# Mutating a minibinder against a bacterial core-binding domain protein

The target was a bacterial core-binding (CB) domain-containing protein.

Target sequence: MSTSINLKDGAAQYIEHLEAVGKKPSTVGTARRTMDLFVGHLGEGKEVAKILPVHVAGFFKSEAATTLNEKPRAKASILQIRRIVRSALVFWHEQGLLDNVPLPKTEKKFLEPRKDGKARAEANVQSADAQPEATTNTKQEVQE

Starting binder sequence: SYYERALEKFLLEMLEEGFDKKDEDDLLDLYKDLVYEEFEYYPERIVRRVFYRTYYEWKRRNQ

The predicted pose of the binder on its target:
Amino acid sequence: MSTSINLKDGAAQYIEHLEAVGKKPSTVGTARRTMDLFVGHLGEGKEVAKILPVHVAGFFKSEAATTLNEKPRAKASILQIRRIVRSALVFWHEQGLLDNVPLPKTEKKFLEPRKDGKARAEANVQSADAQPEATTNTKQEVQE
Amino acid sequence: SYYERALEKFLLEMLEEGFDKKDEDDLLDLYKDLVYEEFEYYPERIVRRVFYRTYYEWKRRNQ
């Protein structure tokens, strides 16, 4: 079923997957650049099967993942890099190339779908926000 | 509303970083994910309200 592959080939497989499922070119481009950073950090010859949580944590804290041209990356860009790496790790796990998804403990919660776990607090806020809710729900989304 | 201002700032920073090249629906979906990851708090109605208000105001200012 699965074979041991190096990180360079694993990254290529992930990008091919994104293309095959119809992701837009801008999405694929961002993922490709992120994979280049990740591969560069761990090394092209790193076996995908040997990626451990400590390697992922190290990348997330690395200069490559946190700065660009000696300036801090915007927070959204940092988070997107992390999100793409998580997506790639999940993909490799689904392909049988990893025995588990090797995320740091604090990152594993992001493998689950977004929860509206604050919906009860939001319901209380709804009582206070009746005016803004009407504006938000009715027409502004279609005015172009 | 400190939280709503933080949401607004976060989106404006995204738009300045080139995330404006995504179509609106893709941008909204990404914004939701990144807000959840950054703040670990996701009141969807508020997040959507801030998104549409901020996004269309930004578009008017940037033509």

All structures and binding outcomes described here came from a model, and none was measured.

1. Asp33Tyr on the binder sent predicted binding down from the starting design. Asp33, in helix 2, had rested against the target's Arg83 and formed salt bridges with it and Arg114. With tyrosine there, the binder could not be placed with confidence. A bulky, neutral ring probably suited this spot between arginines poorly, and the mutation was dropped.

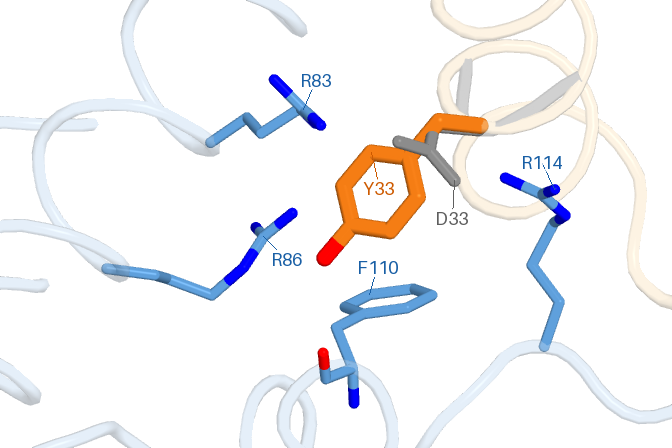
Asp33Tyr overlaid on the earlier pose, with the old side chain gray, the new one orange, and target residues Arg83, Arg86, Phe110 and Arg114 blue. The close-ups each come from a single predicted structure, whose polar contacts are dashed; the text follows the consensus of the predictions, so the two can differ.

2. The modelled grip of the Lys32Gln candidate on the target tightened. Lys32, also in helix 2, had only grazed the target's Arg114, whereas glutamine settled against it, plausibly because a neutral amide could approach an arginine without repulsion. The pose shifted, and the binder's loop reached target Gly117, with Tyr41 lying against it and Tyr42 making a backbone-to-backbone hydrogen bond. This became the running best.

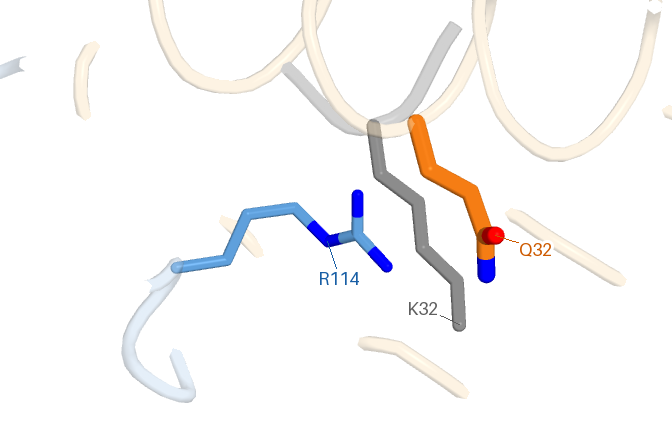
Lys32Gln beside the target's Arg114.

3. With Asp33Asn in place, the binder was expected to bind about as well as the running best. The salt bridges to target Arg83 and Arg114 disappeared, but asparagine lay against both and hydrogen-bonded to Arg114. In the shifted pose, binder Leu34 and Glu37 met Arg83 in place of Leu30, the glutamate forming a salt bridge, while binder Tyr41 left target Gly117. The charge at position 33 thus seemed dispensable, perhaps because Glu37 compensated. Aspartate was retained.

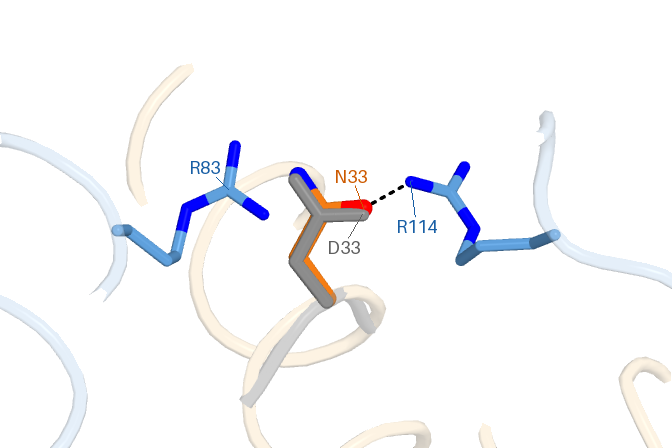
Asp33Asn with target Arg83 and Arg114, the old binder overlaid on the new pose.

4. Relative to the running best, Glu37Ile made a poorer predicted binder. Glu37, in helix 2, had paired with the target's Arg86 while leaning on its Phe110. Isoleucine offered a hydrophobic surface but nothing to balance the arginine, which may be why no reliable pose emerged. The candidate was set aside.

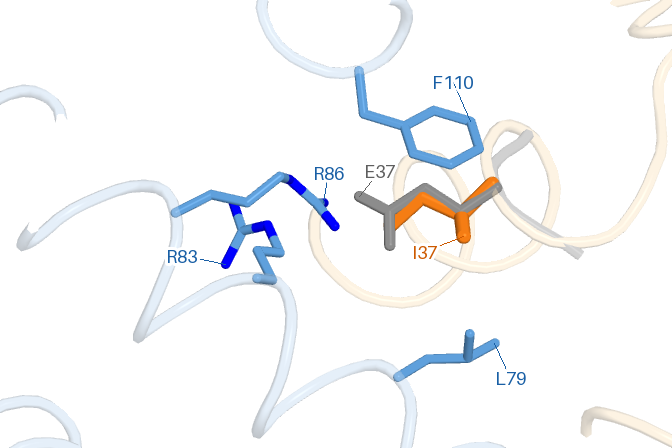
Glu37Ile overlaid on the earlier pose, among target Leu79, Arg83, Arg86 and Phe110.

5. Tyr42Asn on the binder lowered computed binding against the running best. The loop tyrosine had lain against target Arg114 and bonded through its backbone to Gly117; asparagine kept no lasting contact. As the binder moved, its Glu37 gained a salt bridge to target Arg83, but its Leu30, Tyr36 and Tyr41 parted from target Arg83, Phe110 and Gly117, respectively. The ring had probably helped position the loop's backbone, and tyrosine stayed.

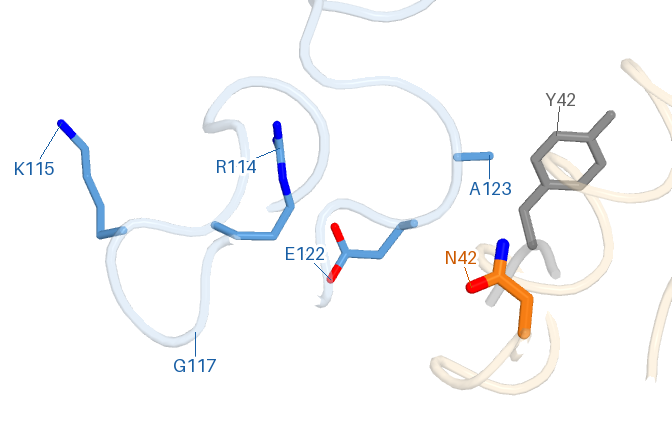
Tyr42Asn with target Arg114, Lys115, Gly117, Glu122 and Ala123.

6. The predicted grip of the candidate carrying Asp33Ala and Tyr41Glu loosened. Alanine removed the carboxylate that had engaged target Arg83 and Arg114, while glutamate replaced the loop ring that had touched target Gly117. The resulting complex was too uncertain to interpret, and the loss could not be assigned to either mutation. Neither was kept.

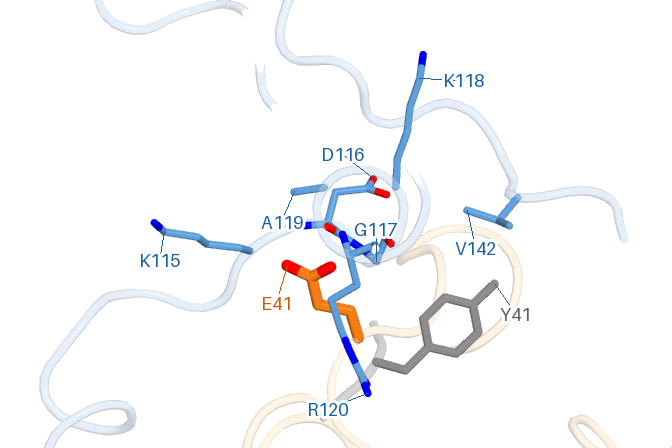
Tyr41Glu overlaid on the earlier pose, near the target stretch from Lys115 to Arg120 and Val142.

7. With Ile46Asn in place, the modelled binder held the target about as well as before. Neither side chain at this helix 3 position made a persistent contact with the target. The pose nevertheless moved: binder Asp29 paired with target Arg83, and binder Tyr36 met target Lys115 and hydrogen-bonded to its backbone. Meanwhile, binder Glu40 lost its salt bridge to target Lys109, and binder Tyr41 left Gly117. Gains and losses may have cancelled, and the running best stood.

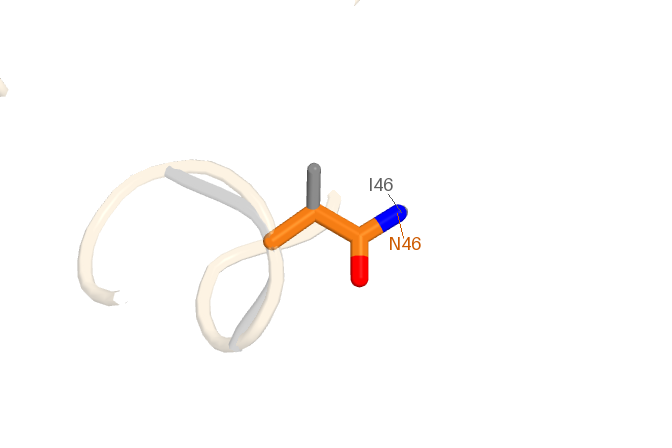
Ile46Asn with the old binder overlaid on the new pose and no target residue near enough to draw.

8. Compared with the running best, Glu44Lys gave a weaker binder in the prediction. Glu44, in helix 3, had only brushed the target's Asp116, and the lysine candidate found no dependable placement. That local contact did not explain the result, since lysine near aspartate would ordinarily be favorable. Possibly the added positive charge mattered more against a surface so rich in arginine and lysine. Glutamate remained.

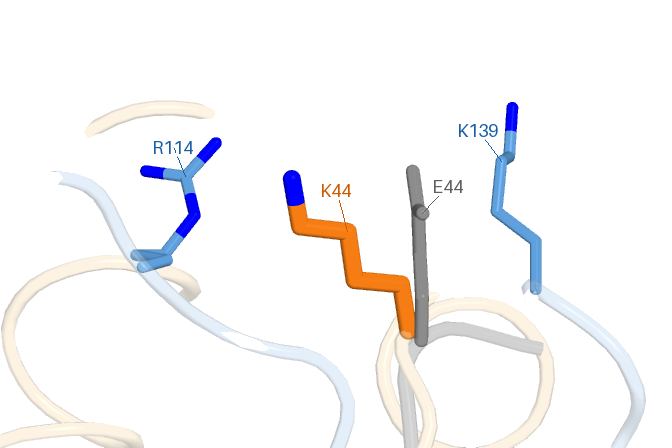
Glu44Lys overlaid on the earlier pose, with target Arg114 and Lys139.

9. Gln32Val and Arg45Gln together brought predicted binding down. Gln32 had lain against target Arg114, whereas Arg45, in helix 3, had no stable partner on the target. Valine is shorter than glutamine and less comfortable in a helix, which made it a reasonable suspect. With an uncertain pose and neither mutation tested alone, however, the cause stayed open. Both were discarded.

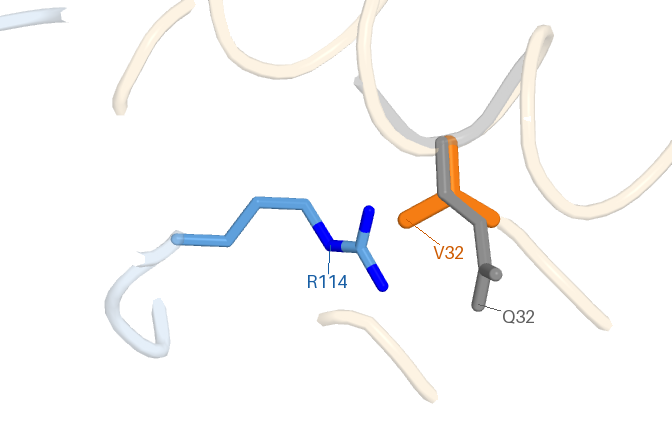
Gln32Val overlaid on the earlier pose, beside target Arg114.

10. The computed grip of the Asp29Trp candidate loosened sharply. In the running best, Asp29 of helix 2 had formed a salt bridge with target Arg114. Tryptophan removed that charge and introduced a large ring, and no convincing bound arrangement remained. Lost attraction, crowding or both could have been responsible, and the mutation went no further.

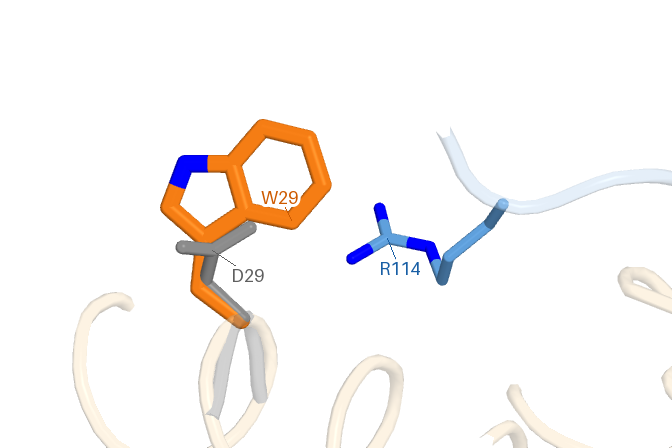
Asp29Trp overlaid on the earlier pose, next to target Arg114.

11. With Met14Phe and Arg49Phe in place, the binder was expected to bind less well. Met14, in helix 1, had sat against target Ala76, and Arg49, in helix 3, had paired with target Glu141. The candidate's position on the target was unresolved. A rigid ring may have fitted worse than flexible methionine, or the lost salt bridge may have mattered. Neither mutation was carried forward.

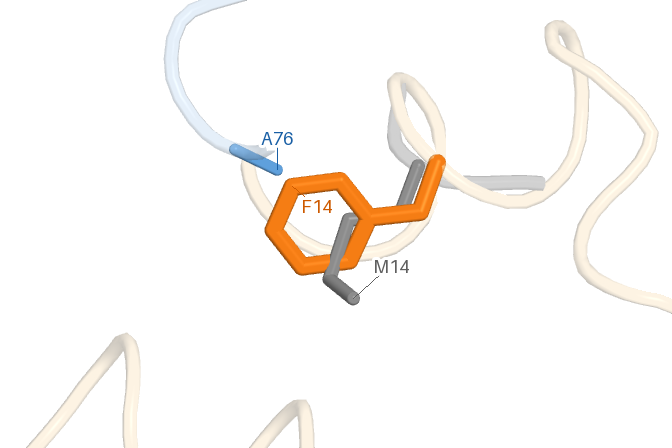
Met14Phe overlaid on the earlier pose, beside target Ala76.

12. Relative to the running best, Met14Lys with Tyr36Phe made a far poorer predicted binder. Lysine put a charge where methionine had met the target's nonpolar Ala76. Phenylalanine removed the hydroxyl from a helix 2 ring that had rested on target Phe110 and Arg114. The new charge looked the harsher change chemically, but there was no trustworthy pose and the effects could not be separated. The pair was dropped.

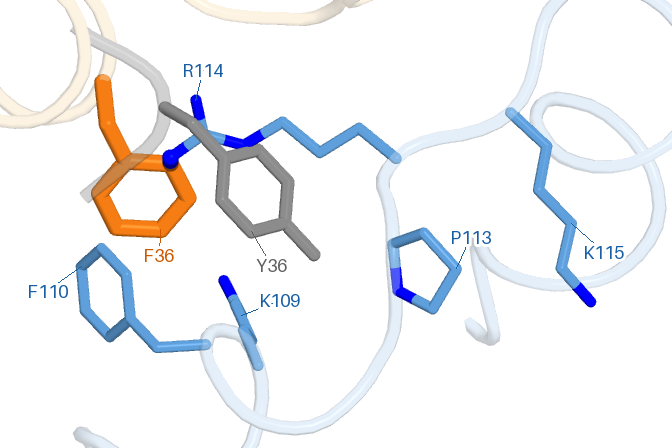
Tyr36Phe with target Lys109, Phe110, Pro113, Arg114 and Lys115.

13. Leu34Ile and Glu40Asp on the binder reduced modelled binding. In helix 2, isoleucine preserved leucine's contacts with target Ala76 and Leu79. In the loop, Glu40 had made a salt bridge to target Lys109 and a backbone hydrogen bond to Arg120, while the shorter aspartate merely skimmed Arg120. The shifted pose brought binder Asp23 against target Lys24 and binder Glu38 against target Leu79, but cost contacts made by the binder's Leu30, Tyr36 and Tyr41. Either shorter reach or altered branching could have contributed, and the running best was unchanged.

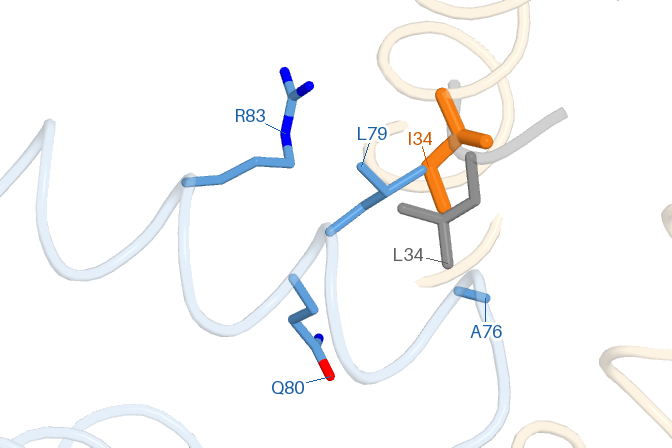
Leu34Ile among target Ala76, Leu79, Gln80 and Arg83.

14. The predicted grip of the Glu37Val candidate slackened. Like isoleucine earlier, valine could not replace the salt bridge to target Arg86, and the binder again lacked a well-defined pose. Both results suggested a need for the carboxylate, although both replacements were also beta-branched and could have unsettled helix 2. Glu37 was kept.

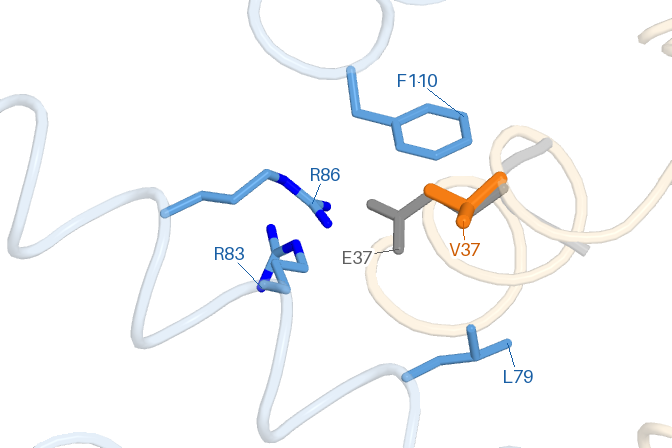
Glu37Val overlaid on the earlier pose, with target Leu79, Arg83, Arg86 and Phe110.

15. With Asp26Glu in place, the binder was predicted to bind better. Asp26, in helix 2, had formed a salt bridge with target Lys24; glutamate, a methylene longer, hydrogen-bonded to Thr27 instead. The pose adjusted so that binder Asp23 lay against Lys24, binder Asp29 paired with target Arg83, and binder Leu30 met target Gln80. The binder gave up Glu40's salt bridge to target Lys109 and Tyr41's contact with Gly117. The extra reach may have let helix 2 seat more favorably, and this became the running best, with Gln32 retained.

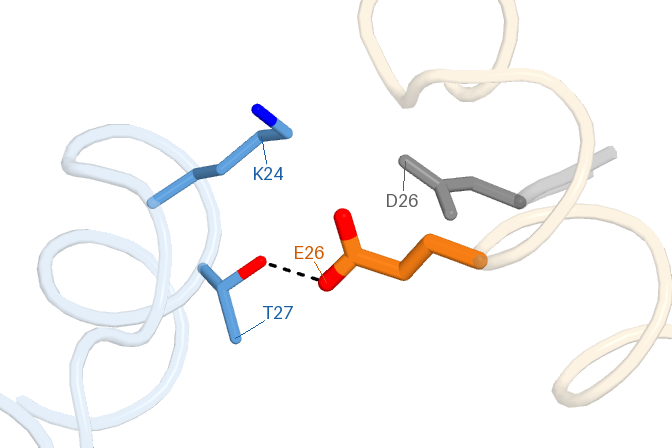
Asp26Glu with target Lys24 and Thr27.

16. Against the new running best, Tyr31Phe with Leu34Phe made a far better predicted binder. Both sat in helix 2, where position 31 had no sustained target contact before or after. Phe34 kept leucine's contacts with target Ala76 and Leu79 and extended to Gln80. As the pose shifted, binder Tyr36 reached target Lys109 and binder Glu37 gained a salt bridge to target Arg82, while binder Asp23 and Leu30 lost their packing against Lys24 and Gln80, respectively. The larger ring at 34 plausibly covered this patch more fully, though an indirect contribution from Phe31 could not be excluded. Both were kept.

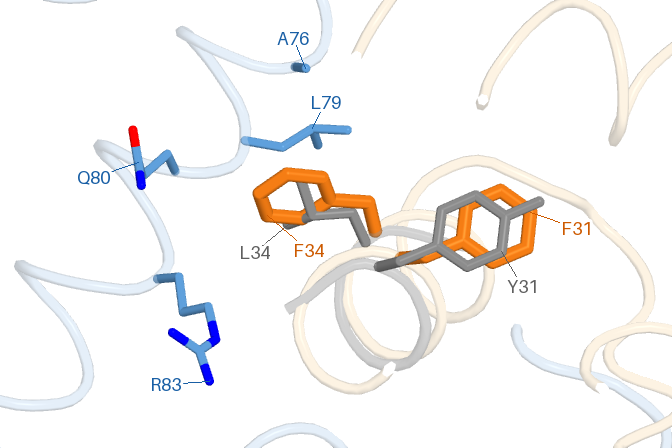
Leu34Phe and Tyr31Phe with target Ala76, Leu79, Gln80 and Arg83.

The best design overall combined Asp26Glu, Tyr31Phe, Lys32Gln and Leu34Phe. It was predicted to bind far better than the start, with a confidently modelled interface.

Final binder sequence: SYYERALEKFLLEMLEEGFDKKDEDELLDLFQDFVYEEFEYYPERIVRRVFYRTYYEWKRRNQ

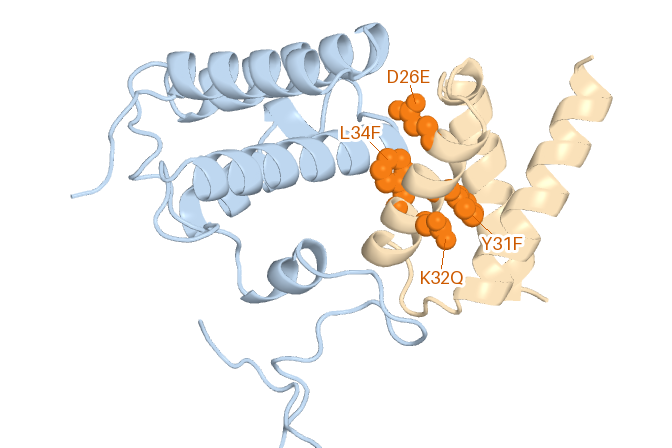
The whole final complex, with the target pale blue, the binder pale orange, and side chains that differ from the start as orange spheres.

The predictions favored a binder whose helix 2 met this positively charged target with acidic and polar side chains. That meant aspartate at 29 and a small polar residue, aspartate or asparagine, at 33, both facing target Arg83 and Arg114. It also meant glutamate at 37 for target Arg82 and Arg86, glutamine over lysine at 32 beside target Arg114, and glutamate over aspartate at 26, reaching target Thr27.

Around those polar contacts, the favored design used aromatic rings. Binder Phe34, tested only alongside Phe31, joined Phe10 and Phe19 over the target patch around Ala76, Leu79 and Gln80. Binder Tyr36 lay against target Phe110 and Arg114, and binder Tyr42 held the loop to Arg114 and Gly117.

The predictions argued against bulky rings at binder positions 29 and 33, branched hydrophobic residues at 37, asparagine at 42 and lysine at 44. Replacing Met14 or shortening Glu40 also fared poorly, but only in combination with other mutations, so those cautions were less certain.